Designing a minibinder against a HotDog ACOT-type domain

The target is a HotDog ACOT-type domain-containing protein from Planctomycetaceae.

Target sequence: MGGACRPVPGCAPRSRSVRSAERDCAPQRKCGGLVSDTQPADRYLAIKVVMMPRDTNPHGTIFGGVILSYTDQAGAVGAHHEIRRAGWPHQTLVSVAMKSVEFHRPVFVGDTVSFWTRLVHVGRSSITMHVDVEADRYGEITHLTEAEVTYVAVDLSDGQRRTVPIRGSADPRPPATADTVTHP

Starting binder: GDKYEKYYIALATMISTFSRLSSNKSFTFKEIKEIMKEVLEDFIEEMEEDNEEDGGEDEEEYEEMVEIFEKFRNGDFKSFEEFYEFFHRFFLKQ

The two are predicted to dock like this:
Amino acid sequence: MGGACRPVPGCAPRSRSVRSAERDCAPQRKCGGLVSDTQPADRYLAIKVVMMPRDTNPHGTIFGGVILSYTDQAGAVGAHHEIRRAGWPHQTLVSVAMKSVEFHRPVFVGDTVSFWTRLVHVGRSSITMHVDVEADRYGEITHLTEAEVTYVAVDLSDGQRRTVPIRGSADPRPPATADTVTHP
Amino acid sequence: GDKYEKYYIALATMISTFSRLSSNKSFTFKEIKEIMKEVLEDFIEEMEEDNEEDGGEDEEEYEEMVEIFEKFRNGDFKSFEEFYEFFHRFFLKQ
């Protein structure tokens, strides 16, 4: 039922015969891998937002604290993404540390700011994410800030507050692969 | 530069964050000590990976930072004031 109703441009006309006449219009799950093949390695867009006037300092730039708050949120979103992608159970994450914060350029009202994340490390109960913050002003990308943020997985149910493994009851790290990190 | 400086920053922000979470009663001090031990252990593993990737070029700095982190992880601290005092002894610039 859904095929004919899908308004995908270039989709074959609706008839079943039409579908057979134009195979590439069958929207398939064909990957083509186009999207994943062209993405930066393991980089995930966690937050994209327009900076609002209410967040400015007296000089007309956005408070650094506002950016850090979004950075912390973005890291958590990215960490949940990595946990889900790995097939691990959902976890409640608490931000516990920042390993680095570098501010390169000011952020202005009206900037569209993207918070990209990538995985840095997964410990037994903690996960560390790198967050890159970029402004987009009409197609010009400017790197603003980067940070590493560490979260811990905790169980808040039943009133007890204790850490739990990031991977759930599943055991730890994957087996070593053939790629070696040491340079021959 | 200083590839291990980020771990000093992480330790400082972690102590501050946990002090706040304890003050607003989100976690007890005992719970925080257990969480800190696990996070510190994970950071030590990460530093070891960094050192191996670098071929041990900064071995002395690596060993110093790990020793400091082990003292925090194994320390018998009874309050956040003791954590801050210990931190200041190692990292205070005057």
């Amino acid at each position: 039922m859904g095929g004919a109703c899908r308004p995908v441009p270039g989709c074959a006309p609706r008839s079943r015969s039409v579908r057979s006449a134009e195979r590439d219009c069958a929207p398939q799950r064909k990957c083509g891998g186009l999207v994943s093949d062209t993405q930066p390695a393991d980089r995930y867009l966690a937050i994209k937002v327009v900076m609002m006037p209410r967040d400015t300092n007296p000089h007309g730039t956005i408070f650094g604290g506002v950016i850090l708050s979004y950075t912390d949120q973005a890291g958590a979103v990215g960490a949940h993404h990595e946990i889900r992608r790995a097939g691990w159970p959902h976890q409640t994450l608490v931000s516990v540390a920042m390993k680095s914060v570098e501010f390169h350029r000011p952020v202005f009202v009206g900037d569209t700011v993207s918070f990209w994340t990538r995985l840095v490390h997964v410990g037994r109960s903690s996960i560390t994410m790198h967050v890159d913050v970029e402004a987009d002003r009409y197609g010009e990308i400017t790197h603003l800030t980067e940070a590493e943020v560490t979260y811990v997985a905790v169980d808040l149910s039943d009133g007890q507050r204790r850490t739990v493994p990031i991977r759930g009851s599943a055991d730890p790290r994957p087996p070593a692969t053939a790629d070696t990190v040491t340079h021959p | 530069g200083d590839k291990y400086e980020k771990y000093y920053i992480a330790l400082a922000t972690m102590i501050s964050t946990f002090s706040r979470l304890s003050s607003n009663k989100s976690f007890t001090f005992k719970e925080i000590k257990e969480i800190m031990k696990e996070v510190l252990e994970d950071f030590i593993e990460e530093m070891e990976e960094d050192n191996e990737e670098d071929g041990g070029e900064d071995e002395e700095e690596y060993e110093e930072m790990v020793e400091i982190f082990e003292k925090f992880r194994n320390g018998d601290f009874k309050s956040f004031e003791e954590f801050y005092e210990f931190f200041h002894r190692f990292f205070l610039k005057q």

Every structure and outcome here is a computed prediction, with nothing measured in the lab.

The first mutant makes the substitutions Thr17Arg, Phe27Tyr and Glu48Tyr in the binder. Its predicted affinity comes out far behind that of the template, meaning the best design so far, here the starting binder. In the template, Thr17 on helix 1 rests on target Val96, the loop residue Phe27 lies against target Val154 and Arg161, and Glu48 on helix 2 has no lasting contact. The mutant cannot be placed reliably on the target, so the cause is unclear.

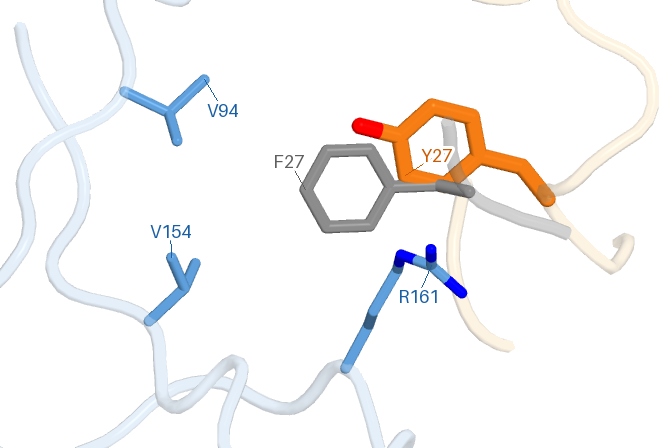
Phe27Tyr is overlaid on the template's pose near target Val94, Val154 and Arg161, with the old side chain gray, the new one orange and target residues blue. These views use one predicted model apiece and draw its polar contacts as dashes; the text follows the consensus of the predictions, so the two can differ.

The Thr13Ser and Glu34Gln mutant seems, by prediction, to bind about as strongly as the template. On helix 1, Ser13 keeps threonine's hydrogen bond to the backbone of target Met98 and touches target Ala97, while position 34 stays out of steady contact. The shared hydroxyl may explain the tolerance. Neither substitution is kept.

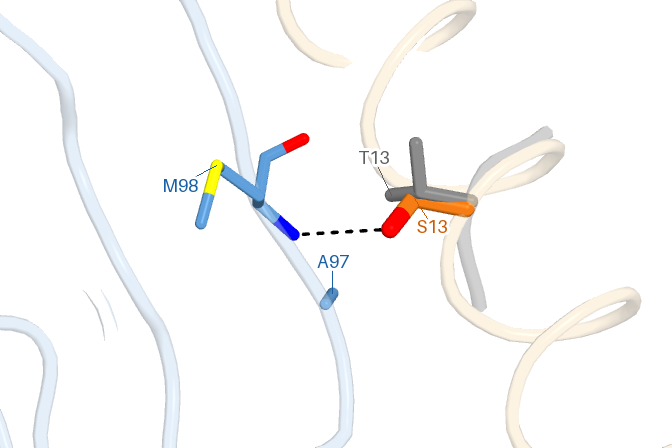
Thr13Ser is shown with target Ala97 and Met98.

The predicted affinity conferred by Phe27Trp and Glu48Tyr exceeds that of the template. Trp27 stays against target Arg161 and exchanges target Val154 for Leu156, whereas Tyr48 finds no steady partner. The binder shifts, bringing its Met14 onto target Ala97 and its Met36 onto target Val96. The larger indole plausibly spans this target loop better, although its effect is not isolated. Both substitutions enter the template.

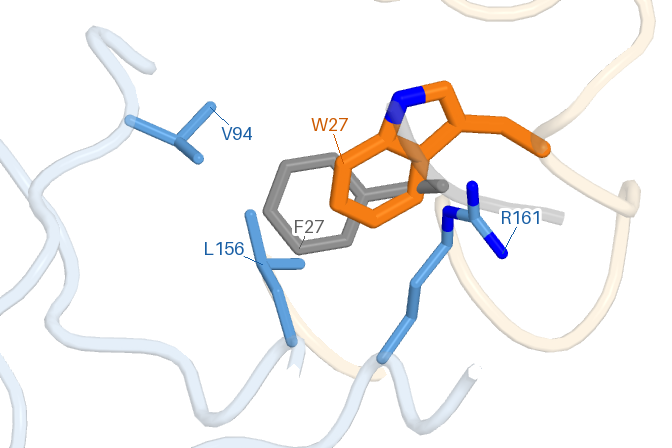
Phe27Trp appears in the new pose with target Val94, Leu156 and Arg161.

Next to this template, the Thr13Ser, Glu34Gln and Val66Lys mutant is predicted to bind worse. Ser13 retains the bond to target Met98, Gln34 only grazes target Thr163, and Lys66 on helix 3 has no lasting contact. These local contacts explain little, but the pose moves and binder Trp27 leaves target Leu156, which may contribute.

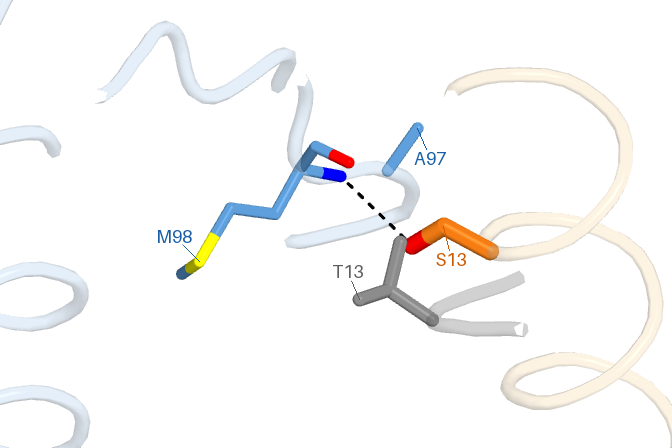
Thr13Ser sits beside target Ala97 and Met98.

With Ile9Met and Glu46Met, the binder is modelled to engage the target far less strongly than the template does. Position 9 on helix 1 only brushes the target in either form. On helix 2, Met46 trades a salt bridge with target Lys99 for packing against target His121 and Thr128. The pose shifts, again parting binder Trp27 from target Leu156, but neither substitution can be singled out.

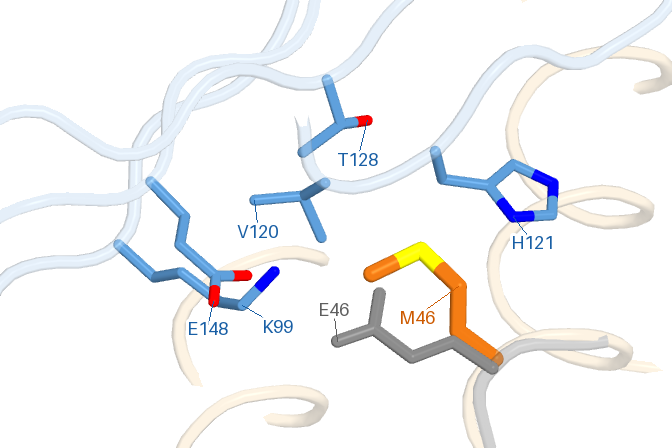
Glu46Met is drawn in the new pose with target Lys99, His121, Thr128 and Glu148.

The computed affinity of the Thr13Ser, Met14His and Glu46Phe mutant comes out far behind the template's. No dependable pose emerges. Met14 had covered target Val96 and Ala97, a nonpolar patch that histidine may suit poorly, and phenylalanine cannot reproduce the salt bridge from Glu46 to target Lys99.

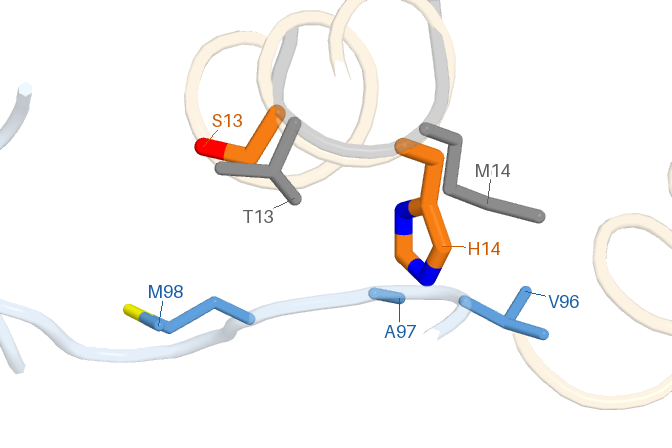
Thr13Ser and Met14His are overlaid near target Val96, Ala97 and Met98.

The Ile35Trp, Glu46Trp and Glu49Asp mutant appears in the prediction to bind far less strongly than the template. All these positions are on helix 2, where Ile35 had fitted against target Val154 and Thr163, Glu46 had paired with target Lys99, and Glu49 had no steady partner. Bulky indoles might crowd this face, but the mutant's placement is too uncertain to tell.

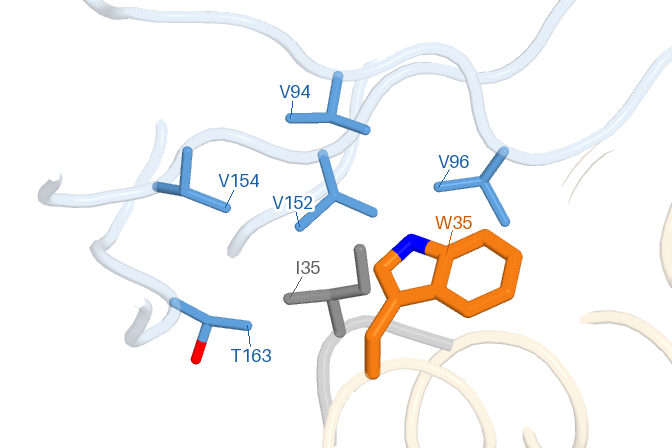
Ile35Trp is superimposed near target Val152, Val154 and Thr163.

The expected affinity conferred by Ser26Tyr, Glu38Gln and Val39Ser trails the template's by a wide margin. In the template, Ser26 hydrogen bonds to target Arg161, Glu38 bonds to the target's Arg124 to Ser126 stretch, and Val39 lies against target Val96 and Thr150. Serine at 39 would remove nonpolar surface, though without a trustworthy pose that is only a possible cause.

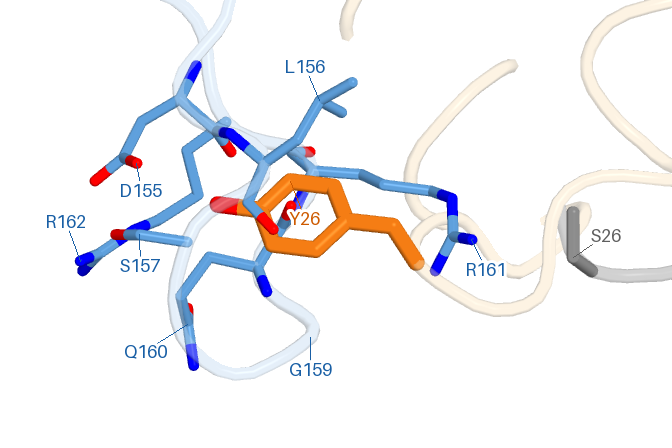
Ser26Tyr is overlaid beside target Leu156, Gln160 and Arg161.

Next to the template, the Ser26Gln, Trp27Glu and Phe43Met mutant is predicted to bind much worse. Its contacts cannot be assigned. A carboxylate replaces the indole that covered target Leu156 and Arg161, and a flexible chain replaces the ring against target Ala97 and Lys99, so lost aromatic packing is a reasonable suspicion.

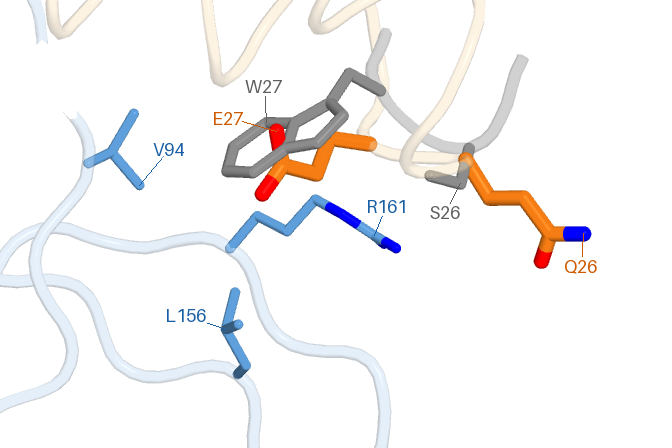
Trp27Glu and Ser26Gln are superimposed near target Val94, Leu156 and Arg161.

With Glu5Ile, Ala10His and Phe43Ile, the binder is computed to engage the target far less strongly than the template does. Glu5 had no steady contact, but Ala10 and Phe43 both touched target Lys99 from their separate helices. Reshaping both may disturb that fit, although no reliable pose shows it.

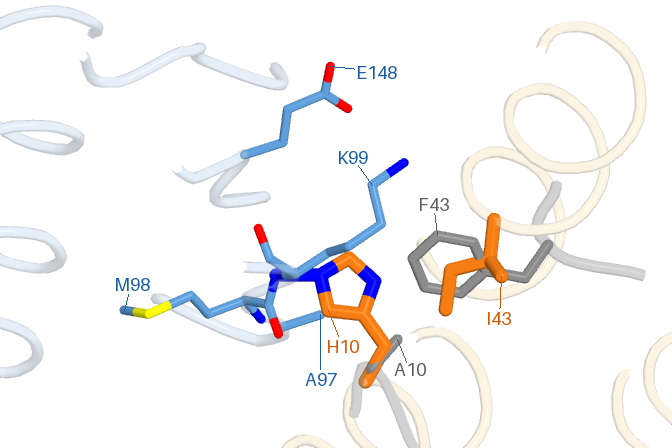
Ala10His and Phe43Ile are shown with target Ala97, Met98, Lys99 and Glu148.

The predicted affinity of the Ala10Met, Thr17His and Ser26Gly mutant comes out about even with the template's. Met10 extends beyond target Lys99 to Ala97, Met98 and Glu148. His17 hydrogen bonds to target Ser95 in place of the Val96 backbone, and Gly26 keeps only the backbone bond to target Arg161. Binder Met14 lifts off target Val96 and Ala97, perhaps offsetting the gains. The template is unchanged.

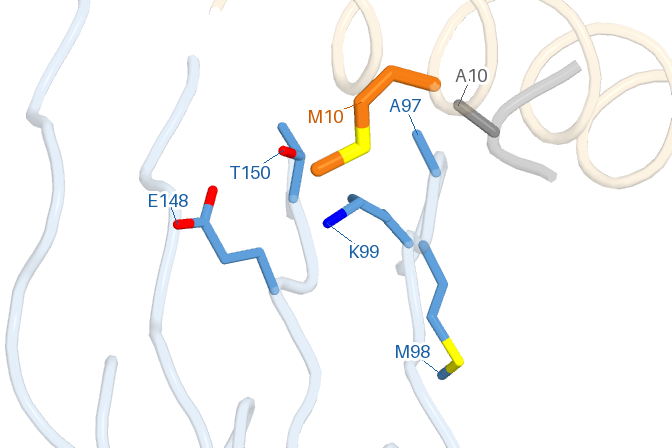
Ala10Met appears with target Ala97, Met98, Lys99 and Glu148.

The Trp27Tyr and Val66Lys mutant seems, as modelled, to bind far less strongly than the template. Tyr27 holds target Arg161 but loses Leu156, and the binder shifts. The smaller ring may cover this loop less well, though an indirect effect of Lys66, outside the interface, remains possible.

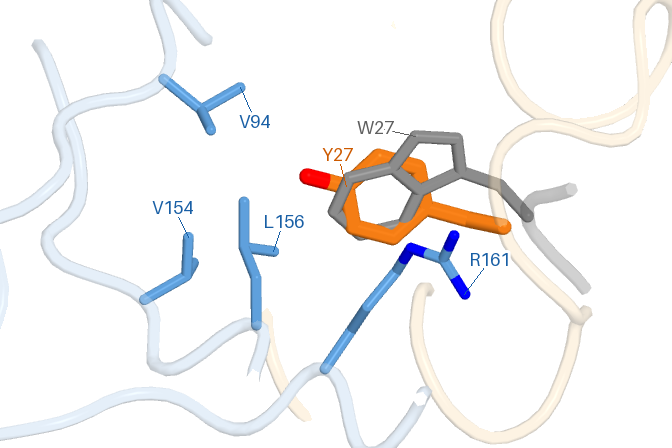
Trp27Tyr is shown with target Val94, Val154, Leu156 and Arg161.

The computed affinity conferred by Thr17Arg, Ser26Gly and Glu38Asp exceeds that of the template. Where threonine bonded to the backbone of target Val96, Arg17 lies along target Val96 to Met98, hydrogen bonds to Ser95 and forms a salt bridge with Asp72. Gly26 retains the backbone bond to target Arg161, and the shorter Asp38 leaves the target's Arg124 loop for Thr163. Arginine's length and charge appear to suit this site, though its presence in the first mutant suggests that context matters. All three substitutions are carried forward.

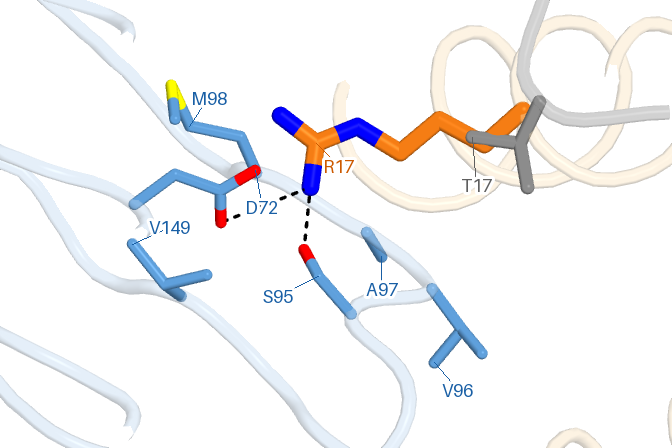
Thr17Arg is drawn with target Asp72 and Ser95 to Met98.

Next to the new template, a repeat of Trp27Tyr and Val66Lys is predicted to bind much worse. Tyr27 again touches target Arg161 without Leu156, and Lys66 again has no steady partner. This supports a role for the indole's reach, but still does not separate the substitutions.

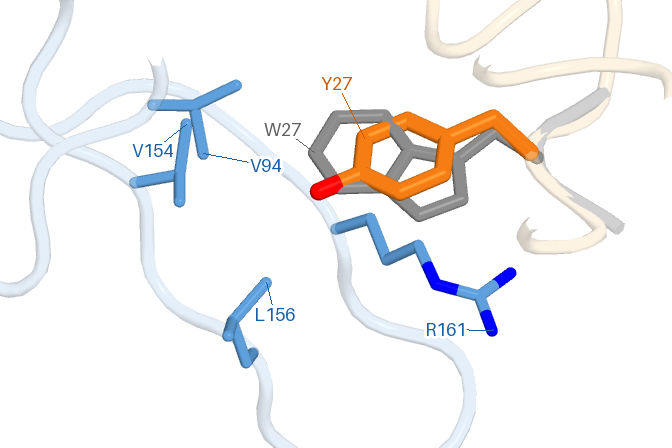
Trp27Tyr appears in the new pose near target Val94, Val154, Leu156 and Arg161.

With Ala10Leu, Lys25Gln and Glu46Met, the binder is expected to engage the target more strongly than the template does. Leu10 adds target Ala97 and Met98 to alanine's contact with Lys99, while position 25 still only skims target Arg161. Met46 gives up the salt bridge to target Lys99, but removes a negative charge near target Glu148 and lies against His121 and Thr128. Added packing and reduced repulsion may both help, although Glu46Met fared badly alongside Ile9Met on an earlier template. All three join the template.

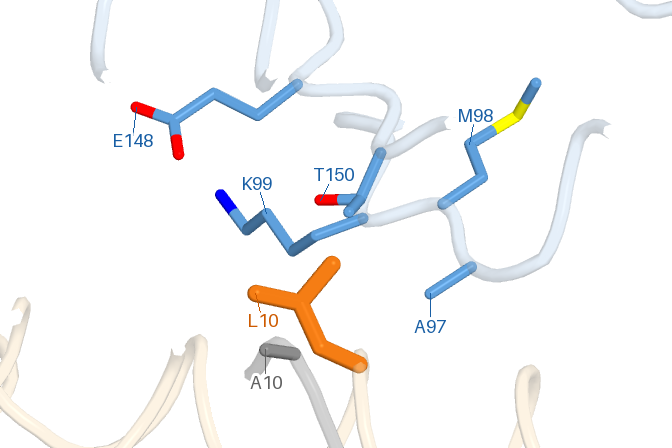
Ala10Leu sits beside target Ala97, Met98 and Lys99.

The predicted affinity of the Glu31Ile, Glu45Thr and Glu49Ser mutant comes out far behind the template's. Along helix 2, Ile31 still touches target Arg161 but cannot form glutamate's salt bridge. Thr45 stays against target His121, while Ser49 loses the hydrogen bond to it. These lost polar interactions probably contribute.

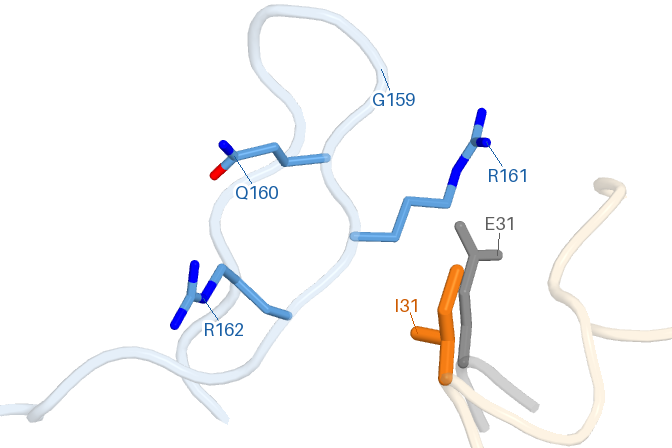
Glu31Ile is shown with target Gly159 to Arg162.

The Met14Phe, Trp27Tyr and Phe43Leu mutant appears in the prediction to bind far less strongly than the template. There, Met14 grazes target Val96 and Ala97, Trp27 spans target Val94, Leu156 and Arg161, and Phe43 meets target Thr150. The result matches the other Tyr27 mutants, but no dependable pose is available to explain it.

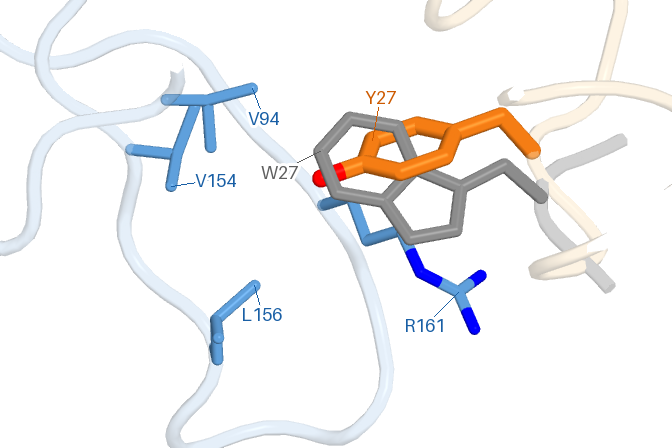
Trp27Tyr is drawn among target Val94, Val154, Leu156 and Arg161.

The modelled affinity conferred by Arg17Phe, Gln25Lys and Trp27Phe trails that of the template. Phe17 covers target Ser95 to Met98 but loses the salt bridge to Asp72 and the hydrogen bond to Ser95. Phe27 keeps target Leu156 and Arg161 but misses Val94. A new backbone bond from Lys25 to target Arg161 apparently does not compensate.

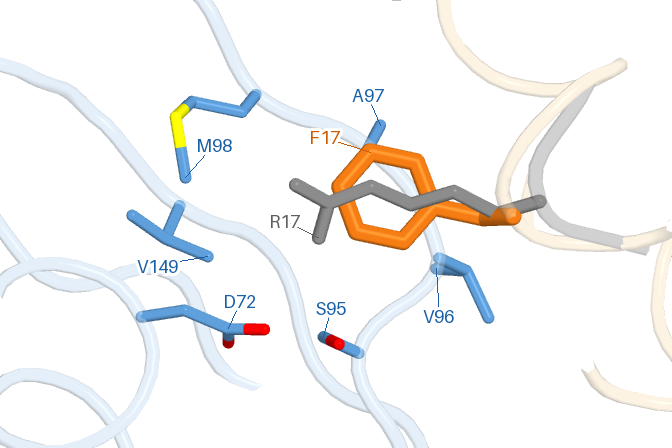
Arg17Phe appears with target Asp72 and Ser95 to Met98.

The best design overall carries Ala10Leu, Thr17Arg, Lys25Gln, Ser26Gly, Phe27Trp, Glu38Asp, Glu46Met and Glu48Tyr. It is predicted to bind far better than the starting binder, with a confidently modelled interface.

Final binder: GDKYEKYYILLATMISRFSRLSSNQGWTFKEIKEIMKDVLEDFIEMMYEDNEEDGGEDEEEYEEMVEIFEKFRNGDFKSFEEFYEFFHRFFLKQ

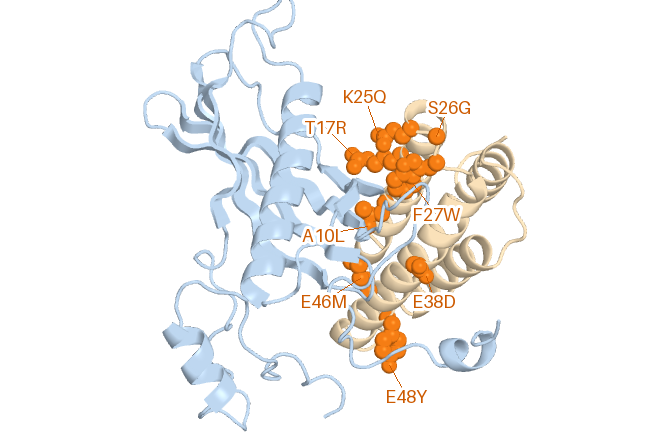
The final complex shows the target in pale blue and the binder in pale orange, with side chains that differ from the start as orange spheres.

The predictions favor a binder whose first helix follows the target strand from Val94 to Lys99. On that helix they favor a larger nonpolar residue such as leucine at 10, a hydroxyl at 13 for the backbone of target Met98, and positive side chains at 6 and 17 to meet target Glu148 and Asp72. In the binder loop, they favor a backbone bond from position 26 to target Arg161, and tryptophan at 27 to span target Val94, Leu156 and Arg161.

On helix 2, the favored pattern has nonpolar residues at 35, 39, 43 and 46, interspersed with acidic ones: Glu31 for target Arg161, Asp38 for target Thr163, Asp42 for the target's Arg124 to Ser126 backbone, and Glu45 and Glu49 for target His121. Because substitutions always come in groups, the warnings are tentative, but the predictions argue against smaller or charged residues at 27, aromatic residues at 46, replacing Phe43, and stripping helix 2 of its interface glutamates.